The target is a phage gp6-like head-tail connector family protein, one of the family of proteins that help join a phage's head to its tail. The binder is an antibody Fv, a heavy-chain and a light-chain variable domain. Both the structures and the outcomes here are computed: each verdict is a forecast of how binding shifts, and no experiment stands behind it.

Target sequence: MKNTFKIIELIPQTIWTLVEVKNYMRIEGNYDDDLINTLIDAAIMAAENFIKLTIITRRIEFVCNIKNQQNFHLKYQPIKELVKITLTNSDGSAIELQSRQYHLDMDRSLLCLNKTLENCHLLAEYFAGYDRISIPASIRHGILMHIAEMYDRERQNATSLSTEVKNLYLAYRQLKI

Starting design: VH: QVQLQHSGGGLEQPGGSLRISCAASGFSIRNYSMSWVRQAPGKGLQWVSTISGDDGSTHYADSVRGRFTVSRDTSKNMVYLQMNSLRVEDTALYYCVKFGYTSHFWGQGTLVTVSS VL: DIQMTQSPATLSVSPGETVTLSCRASQSIVPGVAWYRHKAGQAPMILVSGASIRGSGAPARFSGSGYGTEFTLTITSLQSEDFAVYYCLQLDIFPLTFGQGTKVEVK

Modelled complex:
């Protein structure tokens, strides 16, 4: 069985603005603006890698060849919204499922169909990630702390997490599979 | 299917308190941020507060901070707005809102009137 | 705080016309802009999200565009239900802020 996940689009989301970061760190002037923007991106990526959650919202294409299946684990989490599900039969005919024919089990990260399907090709398109109004406060704060730590210590890599930052992330860390 | 059903509302005096509620169905509020938006008579839409779906963290417009409290009961799938120290300018139709990416859902609104 | 400024404040048009409404952010934001149609006595209806993605259930005559500080909603071939107030909303940075509204009315 082949499951393929493709990131179709990265939806830009502001976790921390340059101005907010400079105010937190009490930085005046613009000498380090490019560096700080790079550190913002690096801290977000490090948080995603450590926690195993999608922070910056992504539009995802999931493809699965179904032999006999009803539930499908969706890799990128948290799952925020299903856009559409298309089934293609072996004869090449395709239908789009109606919203009443499926649901998301968010706690289990499952796409659940109302019936078991056989011998078809499933394509699901969905959004995964957070935005400003949904991001957990501890994750958002950990990103800011990590930016500040990297800025103060130029030799440290963007992926190095302090114990304090790790502790903010632990409640959200994926232990799945 | 998603539905947001309001309850509460009514008439109160300045300085009084009122709680309004929003019952959600078709999704779990544990997984989504829920917001309150209001519209005063003859005015535009104004965001009031948001409670985050993951950790329950809360955010407030400056005009209501310290007076209003958003809360939820995830076992009952309910969102609440406790409004204390009410002012005449809090008079509005209050909407419970689920903001999404392509699907945004609004309740029908509940009227809160603050007058002497 | 980010101010969202809508223009025009009022627009008088005939059914069947094509109109473009504007919303300007006081500083650059990323695509957390939504557009709503709000008819009296009804809840607001999502038309466009993410600046350019047509909202679920929104009629095809609605489209949005924009980036940075400038965002637009285009309505082709106005219908009778489109005579209403339109709001933009930024969802990028707390506090969440609506524009003051654009009233579209029959000429």
């Amino acid at each position: 069985m082949k499951n393929t996940f493709k990131i179709i689009e990265l939806i830009p989301q502001t976790i921390w603005t340059l101005v907010e970061v400079k105010n937190y760190m009490r930085i005046e002037g613009n000498y380090d603006d490019d560096l700080i923007n790079t550190l913002i991106d690096a801290a977000i990526m490090a948080a995603e890698n450590f926690i195993k959650l999608t922070i910056i919202t992504r539009r995802i294409e999931f493809v699965c060849n179904i032999k006999n299946q009803q539930n499908f684990h969706l890799k990128y989490q948290p799952i925020k919204e299903l856009v559409k599900i298309t089934l293609t039969n072996s004869d090449g005919s395709a239908i789009e499922l109606q919203s009443r024919q499926y649901h998301l089990d968010m706690d289990r990260s499952l796409l659940c169909l109302n019936k078991t399907l056989e011998n078809c090709h499933l394509l699901a398109e969905y959004f995964a990630g957070y935005d400003r109004i949904s991001i957990p406060a501890s994750i958002r704060h950990g990103i800011l702390m990590h930016i500040a730590e990297m800025y103060d210590r130029e030799r440290q890599n963007a992926t190095s997490l302090s114990t304090e930052v790790k502790n903010l992330y632990l409640a959200y860390r994926q232990l799945k599979i | 299917q998603v539905q947001l059903q309001h309850s509460g509302g009514g008439l109160e005096q300045p300085g009084g308190s009122l709680r309004i509620s929003c019952a959600a169905s078709g999704f779990s509020i544990r997984n989504y941020s829920m917001s309150w938006v209001r519209q005063a008579p003859g005015k535009g839409l104004q965001w009031v507060s948001t409670i985050s779906g993951d950790d329950g963290s809360t955010h407030y417009a400056d005009s209501v901070r310290g007076r209003f409290t958003v809360s939820r009961d995830t076992s009952k799938n309910m969102v609440y707005l406790q409004m204390n120290s009410l002012r005449v300018e809090d008079t509005a139709l209050y909407y419970c809102v689920k903001f999404g990416y392509t699907s945004h859902f609004w309740g029908q609104g509940t009227l809160v009137t603050v007058s002497s | 705080d980010i101010q969202m400024t809508q223009s025009p404040a009022t627009l008088s048009v005939s059914p069947g016309e094509t109109v473009t409404l504007s919303c300007r952010a006081s500083q650059s934001i990323v695509p957390g802009v939504a557009w709503y149609r709000h008819k009296a006595g009804q809840a607001p209806m999502i038309l466009v999200s993410g600046a350019s993605i047509r909202g679920s259930g929104a009629p095809a005559r609605f489209s949005g565009s924009g980036y940075g500080t400038e965002f637009t909603l285009t309505i082709t071939s106005l219908q009778s239900e489109d005579f209403a107030v339109y709001y933009c909303l930024q969802l990028d940075i707390f506090p969440l802020t609506f524009g003051q509204g654009t009233k579209v009315e029959v000429k």

Residues are numbered sequentially along each chain shown. How does the starting design sit? In the model, the heavy chain covers one side of the site. Its R30 forms a salt bridge with target D107, N31 packs against target M106, and Y32 hydrogen-bonds to the backbone of target K80. S33 and F99 meet target I133, while D54 and D55 lie near target P136. In the third heavy-chain loop, Y101 packs on target T57, K80 and F127 and hydrogen-bonds to T57, and both Y101 and T102 make backbone hydrogen bonds to target E81. The light chain takes the other side: V30 and P31 rest on target P12, D92 hydrogen-bonds to target T14, and F94 and L96 pack on target I133. This design is the first parent, the running best against which each trial is compared.

Q: In the first trial, the substitution is L to E at position 91 of the light chain, in its third loop. What does a negative charge do here?

A: Predicted binding is greatly reduced, and the parent stays as it was. Light-chain L91 makes only slight contact with target R132 and I133. With E91 the model settles on no dependable placement, so there are no new contacts to read. A likely reason is that a charged side chain is a poor match for greasy I133, even with R132 close by.

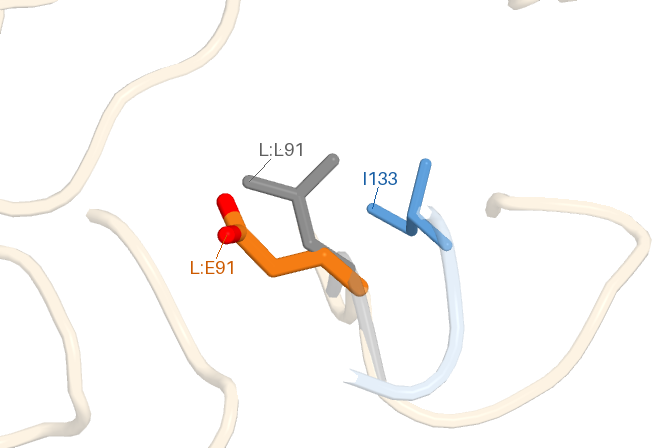
Light-chain L91E beside target I133, with the old side chain in gray, the new one in orange and the target's residues in blue. These views use one predicted model apiece and draw its polar contacts as dashes; the text counts only contacts that most of the models share.

Q: The second trial moves to the third heavy-chain loop, with Y to V at position 101. What happens when a large aromatic side chain becomes a small aliphatic one?

A: The modelled interface improves by a large margin, and V101 is carried into the new parent. The substitution gives up the hydrogen bond to target T57 and the packing there. It keeps the packing on target K80 and F127 and the backbone hydrogen bond to E81. The contact list shows losses and no gains, so it does not explain the result; perhaps the smaller side chain simply suits the space better.

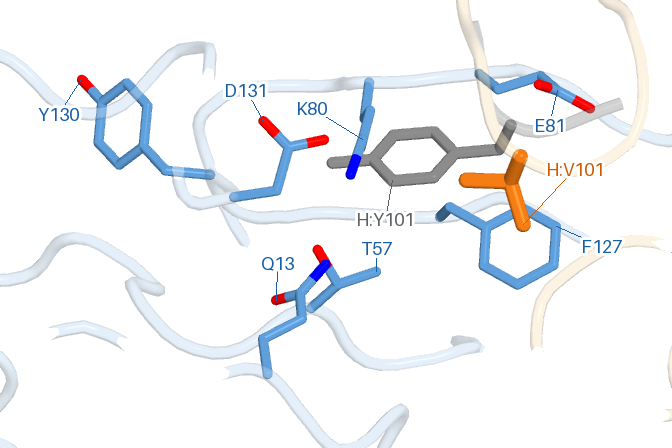
Heavy-chain Y101V near target T57, K80, E81 and F127, with Q13, Y130 and D131 also drawn.

Q: Now V to W at position 30, in the first light-chain loop. Does a much larger side chain find more to hold?

A: The predicted effect is negative, so V30 stays. In the parent, V30 packs on target P12 and Q13. W30 packs on target T14 instead and gains a backbone hydrogen bond to it, while heavy-chain D55 loses its packing on target P136. The bulk of tryptophan probably costs the snug fit that valine has against P12 and Q13.

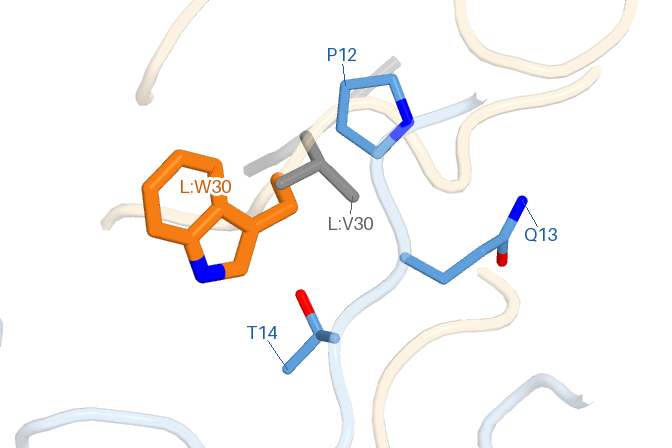
Light-chain V30W against target P12, Q13 and T14.

Q: Back to heavy-chain position 101, this time V to F. Can an aromatic ring without tyrosine's hydroxyl do the job?

A: By the model, this version is far less likely to bind, and V101 remains in the parent. V101 packs on target K80 and F127 and holds E81 through its backbone. For F101 no trustworthy arrangement emerges, so its contacts cannot be described. Taken with the second trial, this suggests that a large aromatic ring is the wrong size for this position, with or without the hydroxyl.

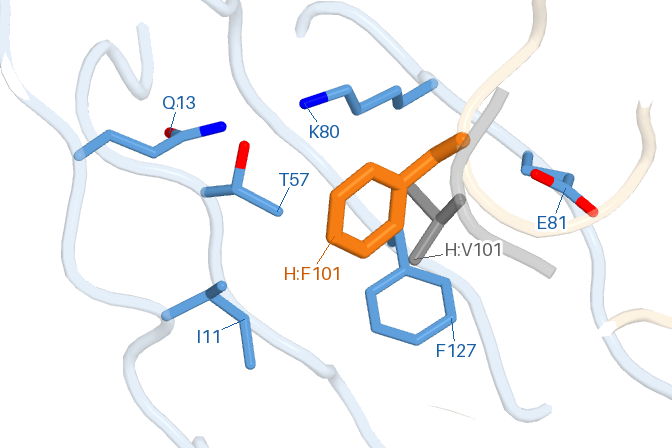
Heavy-chain V101F near target K80, E81 and F127, with I11, Q13 and T57 also drawn.

Q: The next substitution is P to A at position 31 of the light chain, in the first loop. What follows from trimming this side chain?

A: Predicted binding is improved, and A31 joins the parent. P31 packs on target P12, whereas A31 only grazes it. Elsewhere, light-chain I53 now packs on target I11, while V30 loses its packing on Q13 and D92 loses its hydrogen bond to the backbone of T14. With gains and losses mixed, the contacts do not settle the matter; the smaller side chain may let the neighboring light-chain residues sit differently.

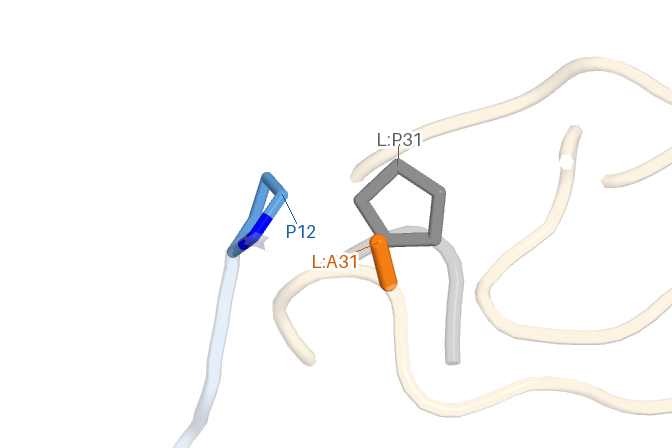
Light-chain P31A beside target P12.

Q: Three substitutions arrive together: heavy-chain D to G at position 55, heavy-chain H to S at position 59, and light-chain L to S at position 91. What is their joint effect?

A: Predicted binding is essentially unchanged, and none of the three is carried forward. D55 gives up its hydrogen bond to the backbone of target A137, and G55 has no lasting contact. H59 was only brushing target R132, and S59 touches nothing steadily. S91, by contrast, packs on target I133. Heavy-chain D54 also loses its packing on P136. Small gains and losses may cancel, but the trial cannot assign an effect to any one substitution.

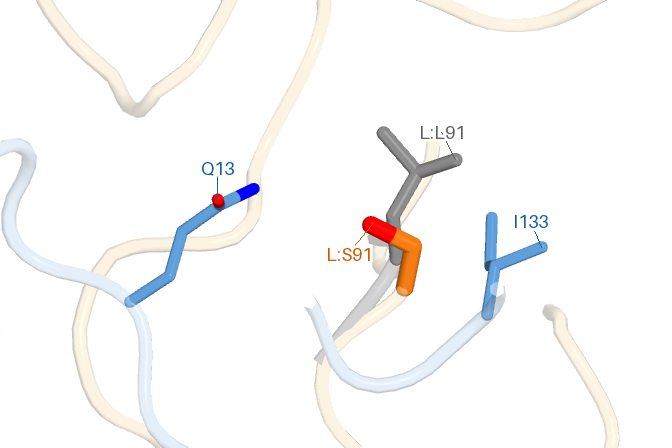
Light-chain L91S, one of three substitutions in this trial, near target Q13 and I133.

Q: In the second light-chain loop, I becomes L at position 53. Does the shape of a greasy side chain matter here?

A: Hardly, by the model: the prediction is about level with the parent, which keeps I53. Both residues pack on target I11, and heavy-chain Q1 picks up a hydrogen bond to target S99. The likely reading is that two side chains of equal size and similar greasiness serve equally well.

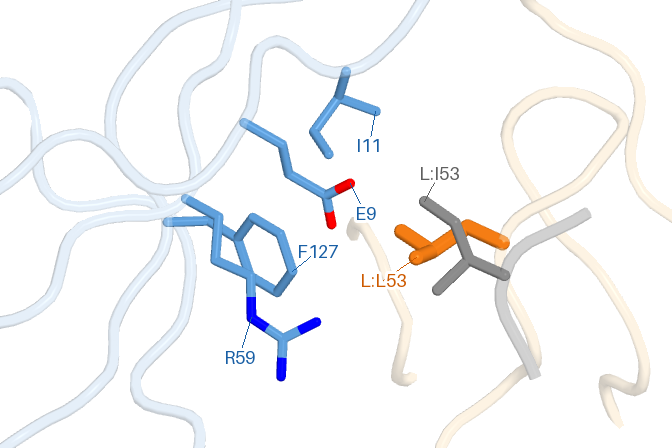
Light-chain I53L near target I11, with E9, R59 and F127 also drawn.

Q: Next comes G to P at position 100, in the third heavy-chain loop. What does proline bring?

A: The modelled interface deteriorates, and G100 is retained. Yet the contacts seem to grow. G100 makes only a faint contact with target E81, while P100 packs on it; heavy-chain S33 gains packing on I133, and S103 gains a hydrogen bond to E81. The contacts therefore do not explain this result. More contacts do not guarantee a better prediction.

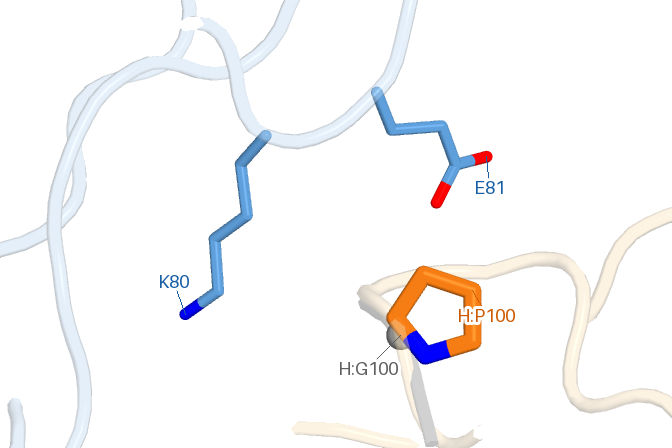
Heavy-chain G100P beside target K80 and E81.

Q: Two positions along the same loop, heavy-chain T becomes I at position 102. Can a greasy side chain replace a polar one?

A: It can without visible cost: predicted binding is about the same, and the parent keeps T102. I102 retains the backbone hydrogen bond to target E81 and the packing on F127. It loses T102's additional hydrogen bond to E81 but adds packing on V83. Heavy-chain S103 also gains a hydrogen bond to E81, and light-chain V30 packs on Q13. Greasy contact probably makes up for the lost polar one.

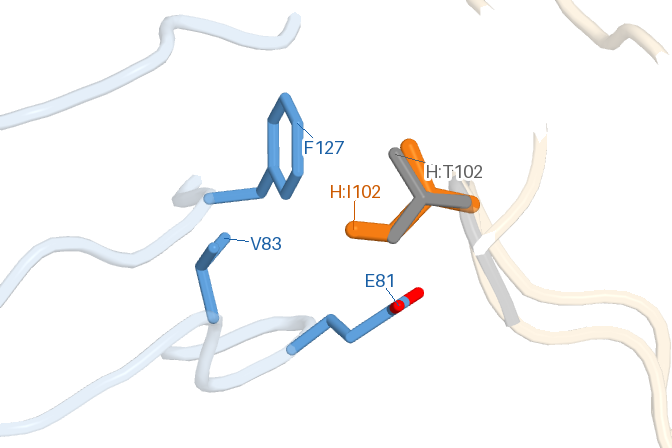
Heavy-chain T102I near target E81, V83 and F127.

Q: Another group of three: heavy-chain Y to F at position 32, heavy-chain D to G at position 55, and light-chain L to V at position 96. How does the set fare?

A: It is less likely to bind, by the model, and the parent stands. F32 packs on target K80 just as Y32 does. G55 again lacks the hydrogen bond to the backbone of A137, and heavy-chain D54 again loses P136. V96 merely skims target I133, where L96 packs. The shorter V96 may contribute to the drop, but the three substitutions are not separated here.

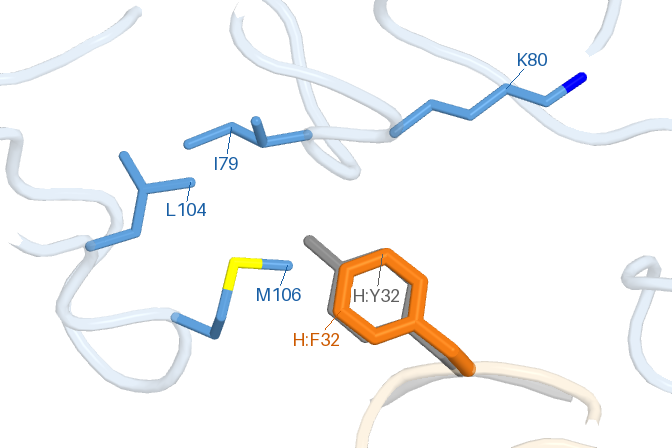
Heavy-chain Y32F, one of three substitutions in this trial, near target I79, K80, L104 and M106.

Q: At heavy-chain position 103, S becomes N. Does a larger polar side chain help beside E81?

A: The predicted effect is close to nil, so S103 stays. S103 makes a backbone hydrogen bond to target E81. N103 keeps it, then adds another hydrogen bond and packing on the same residue. Those extra contacts bring no predicted benefit, and the contacts do not say why.

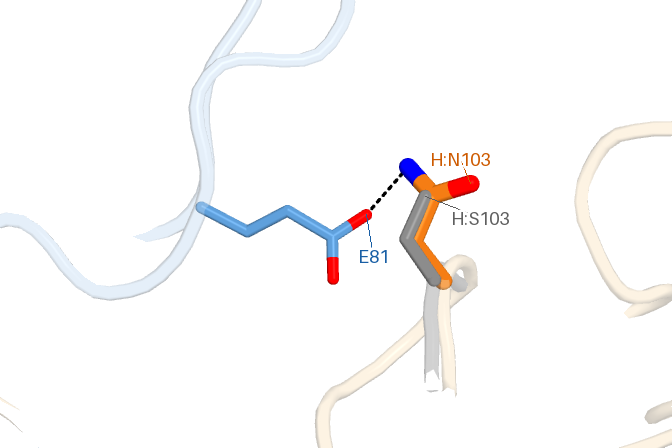
Heavy-chain S103N beside target E81.

Q: Heavy-chain Y to F at position 32 returns, now alone. What does losing the hydroxyl do by itself?

A: Predicted binding is roughly unchanged, and Y32 remains. Both side chains pack on target K80, and F32 also reaches M106. Light-chain A31 gains packing on P12, and L91 on I133. The aromatic ring probably matters more here than the hydroxyl. This substitution alone therefore does not account for the drop in the earlier group of three.

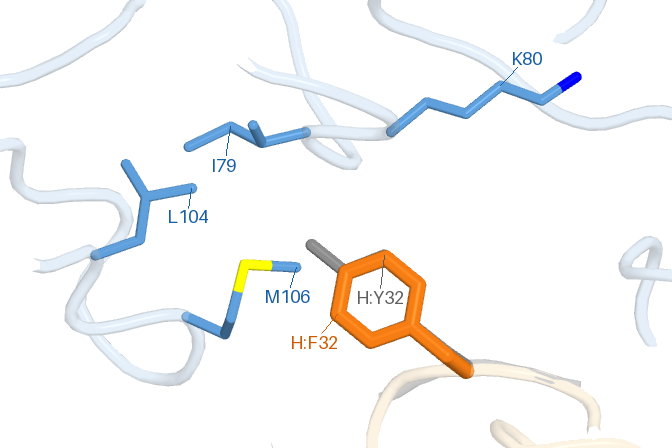
Heavy-chain Y32F on its own, near target I79, K80, L104 and M106.

Q: In the second heavy-chain loop, D becomes M at position 54. Is the negative charge needed?

A: Apparently not: the model sees little difference, and the parent keeps D54. D54 packs on target P136 and Y172, while M54 holds only P136. Methionine's greasy side chain probably suits the proline well enough to offset the loss of Y172.

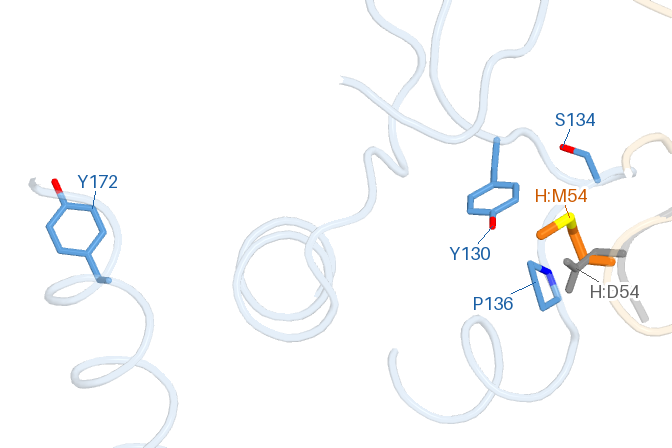
Heavy-chain D54M near target P136 and Y172, with Y130 and S134 also drawn.

Q: Three more substitutions come as a set: heavy-chain T to I at position 102, light-chain G to A at position 50, and light-chain I to V at position 93. What do they do together?

A: The predicted effect is positive, and all three enter the parent. I102 again trades a hydrogen bond to target E81 for packing on V83, keeping its backbone hydrogen bond and F127. G50 has no steady contact, while A50 lightly touches target I11, P12 and Q13. I93 packs on target T17, but V93 packs on E20. Heavy-chain S103 gains a hydrogen bond to E81 and light-chain A31 packs on P12, though D92 loses a hydrogen bond to T14. Since T102I alone left the prediction about level, the gain may come from the light-chain pair or from the combination; the trial cannot say which.

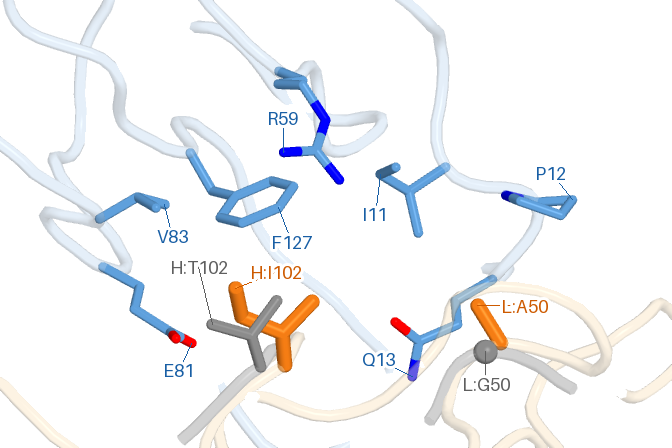
Heavy-chain T102I and light-chain G50A near target I11, P12, Q13, E81, V83 and F127, with R59 also drawn.

Q: Finally, light-chain F becomes Y at position 94. What does an added hydroxyl change?

A: Very little: predicted binding holds steady, and F94 stays. Both residues pack on target R132 and I133, and light-chain A50 gains packing on P12. Keeping the aromatic ring probably preserves what matters here.

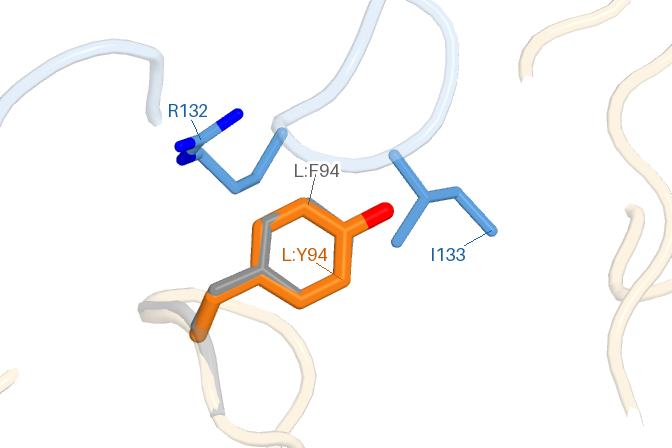
Light-chain F94Y against target R132 and I133.

The overall best is thus the parent from the trial that joined T102I, G50A and I93V. It carries five substitutions: heavy-chain Y101V and T102I, and light-chain P31A, G50A and I93V. Its predicted binding is far better than that of the starting design.

Final design: VH: QVQLQHSGGGLEQPGGSLRISCAASGFSIRNYSMSWVRQAPGKGLQWVSTISGDDGSTHYADSVRGRFTVSRDTSKNMVYLQMNSLRVEDTALYYCVKFGVISHFWGQGTLVTVSS VL: DIQMTQSPATLSVSPGETVTLSCRASQSIVAGVAWYRHKAGQAPMILVSAASIRGSGAPARFSGSGYGTEFTLTITSLQSEDFAVYYCLQLDVFPLTFGQGTKVEVK

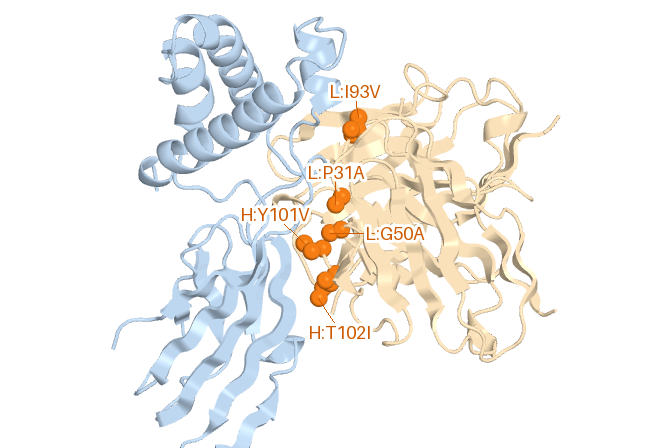
The whole final complex, with the target in pale blue, the binder in pale orange and the side chains that differ from the start as orange spheres.

What does this target want from a binder, as far as the predictions go? They favor a compact, greasy residue at heavy-chain 101, where V lies against target K80 and F127 and both aromatic residues do much worse. Next to it, I or T is acceptable at 102, with the backbone hydrogen bond to E81 kept in either case. S or N serves at 103, and G is preferred to P at 100. Heavy-chain 32 accepts Y or F against K80, and 54 accepts D or M against P136.

On the light chain, the predictions favor V over W at 30 and A over P at 31, close to target P12. Greasy I or L suits 53, facing I11, and aromatic F or Y suits 94, facing I133 and R132. A at 50 and V at 93 are promising, but only as part of a set. Avoid E at 91. S there is tolerated within a group, so the charge looks like the problem more than the loss of leucine.

Some questions stay open. G at heavy-chain 55 appears in one neutral group and one worse group, and V at light-chain 96 only in the worse one, so neither has a verdict of its own. The salt bridge from heavy-chain R30 to target D107 and the packing of heavy-chain F99 on I133 persist in the final model, but no trial tests them. Keeping them is a sensible default, not a demonstrated need.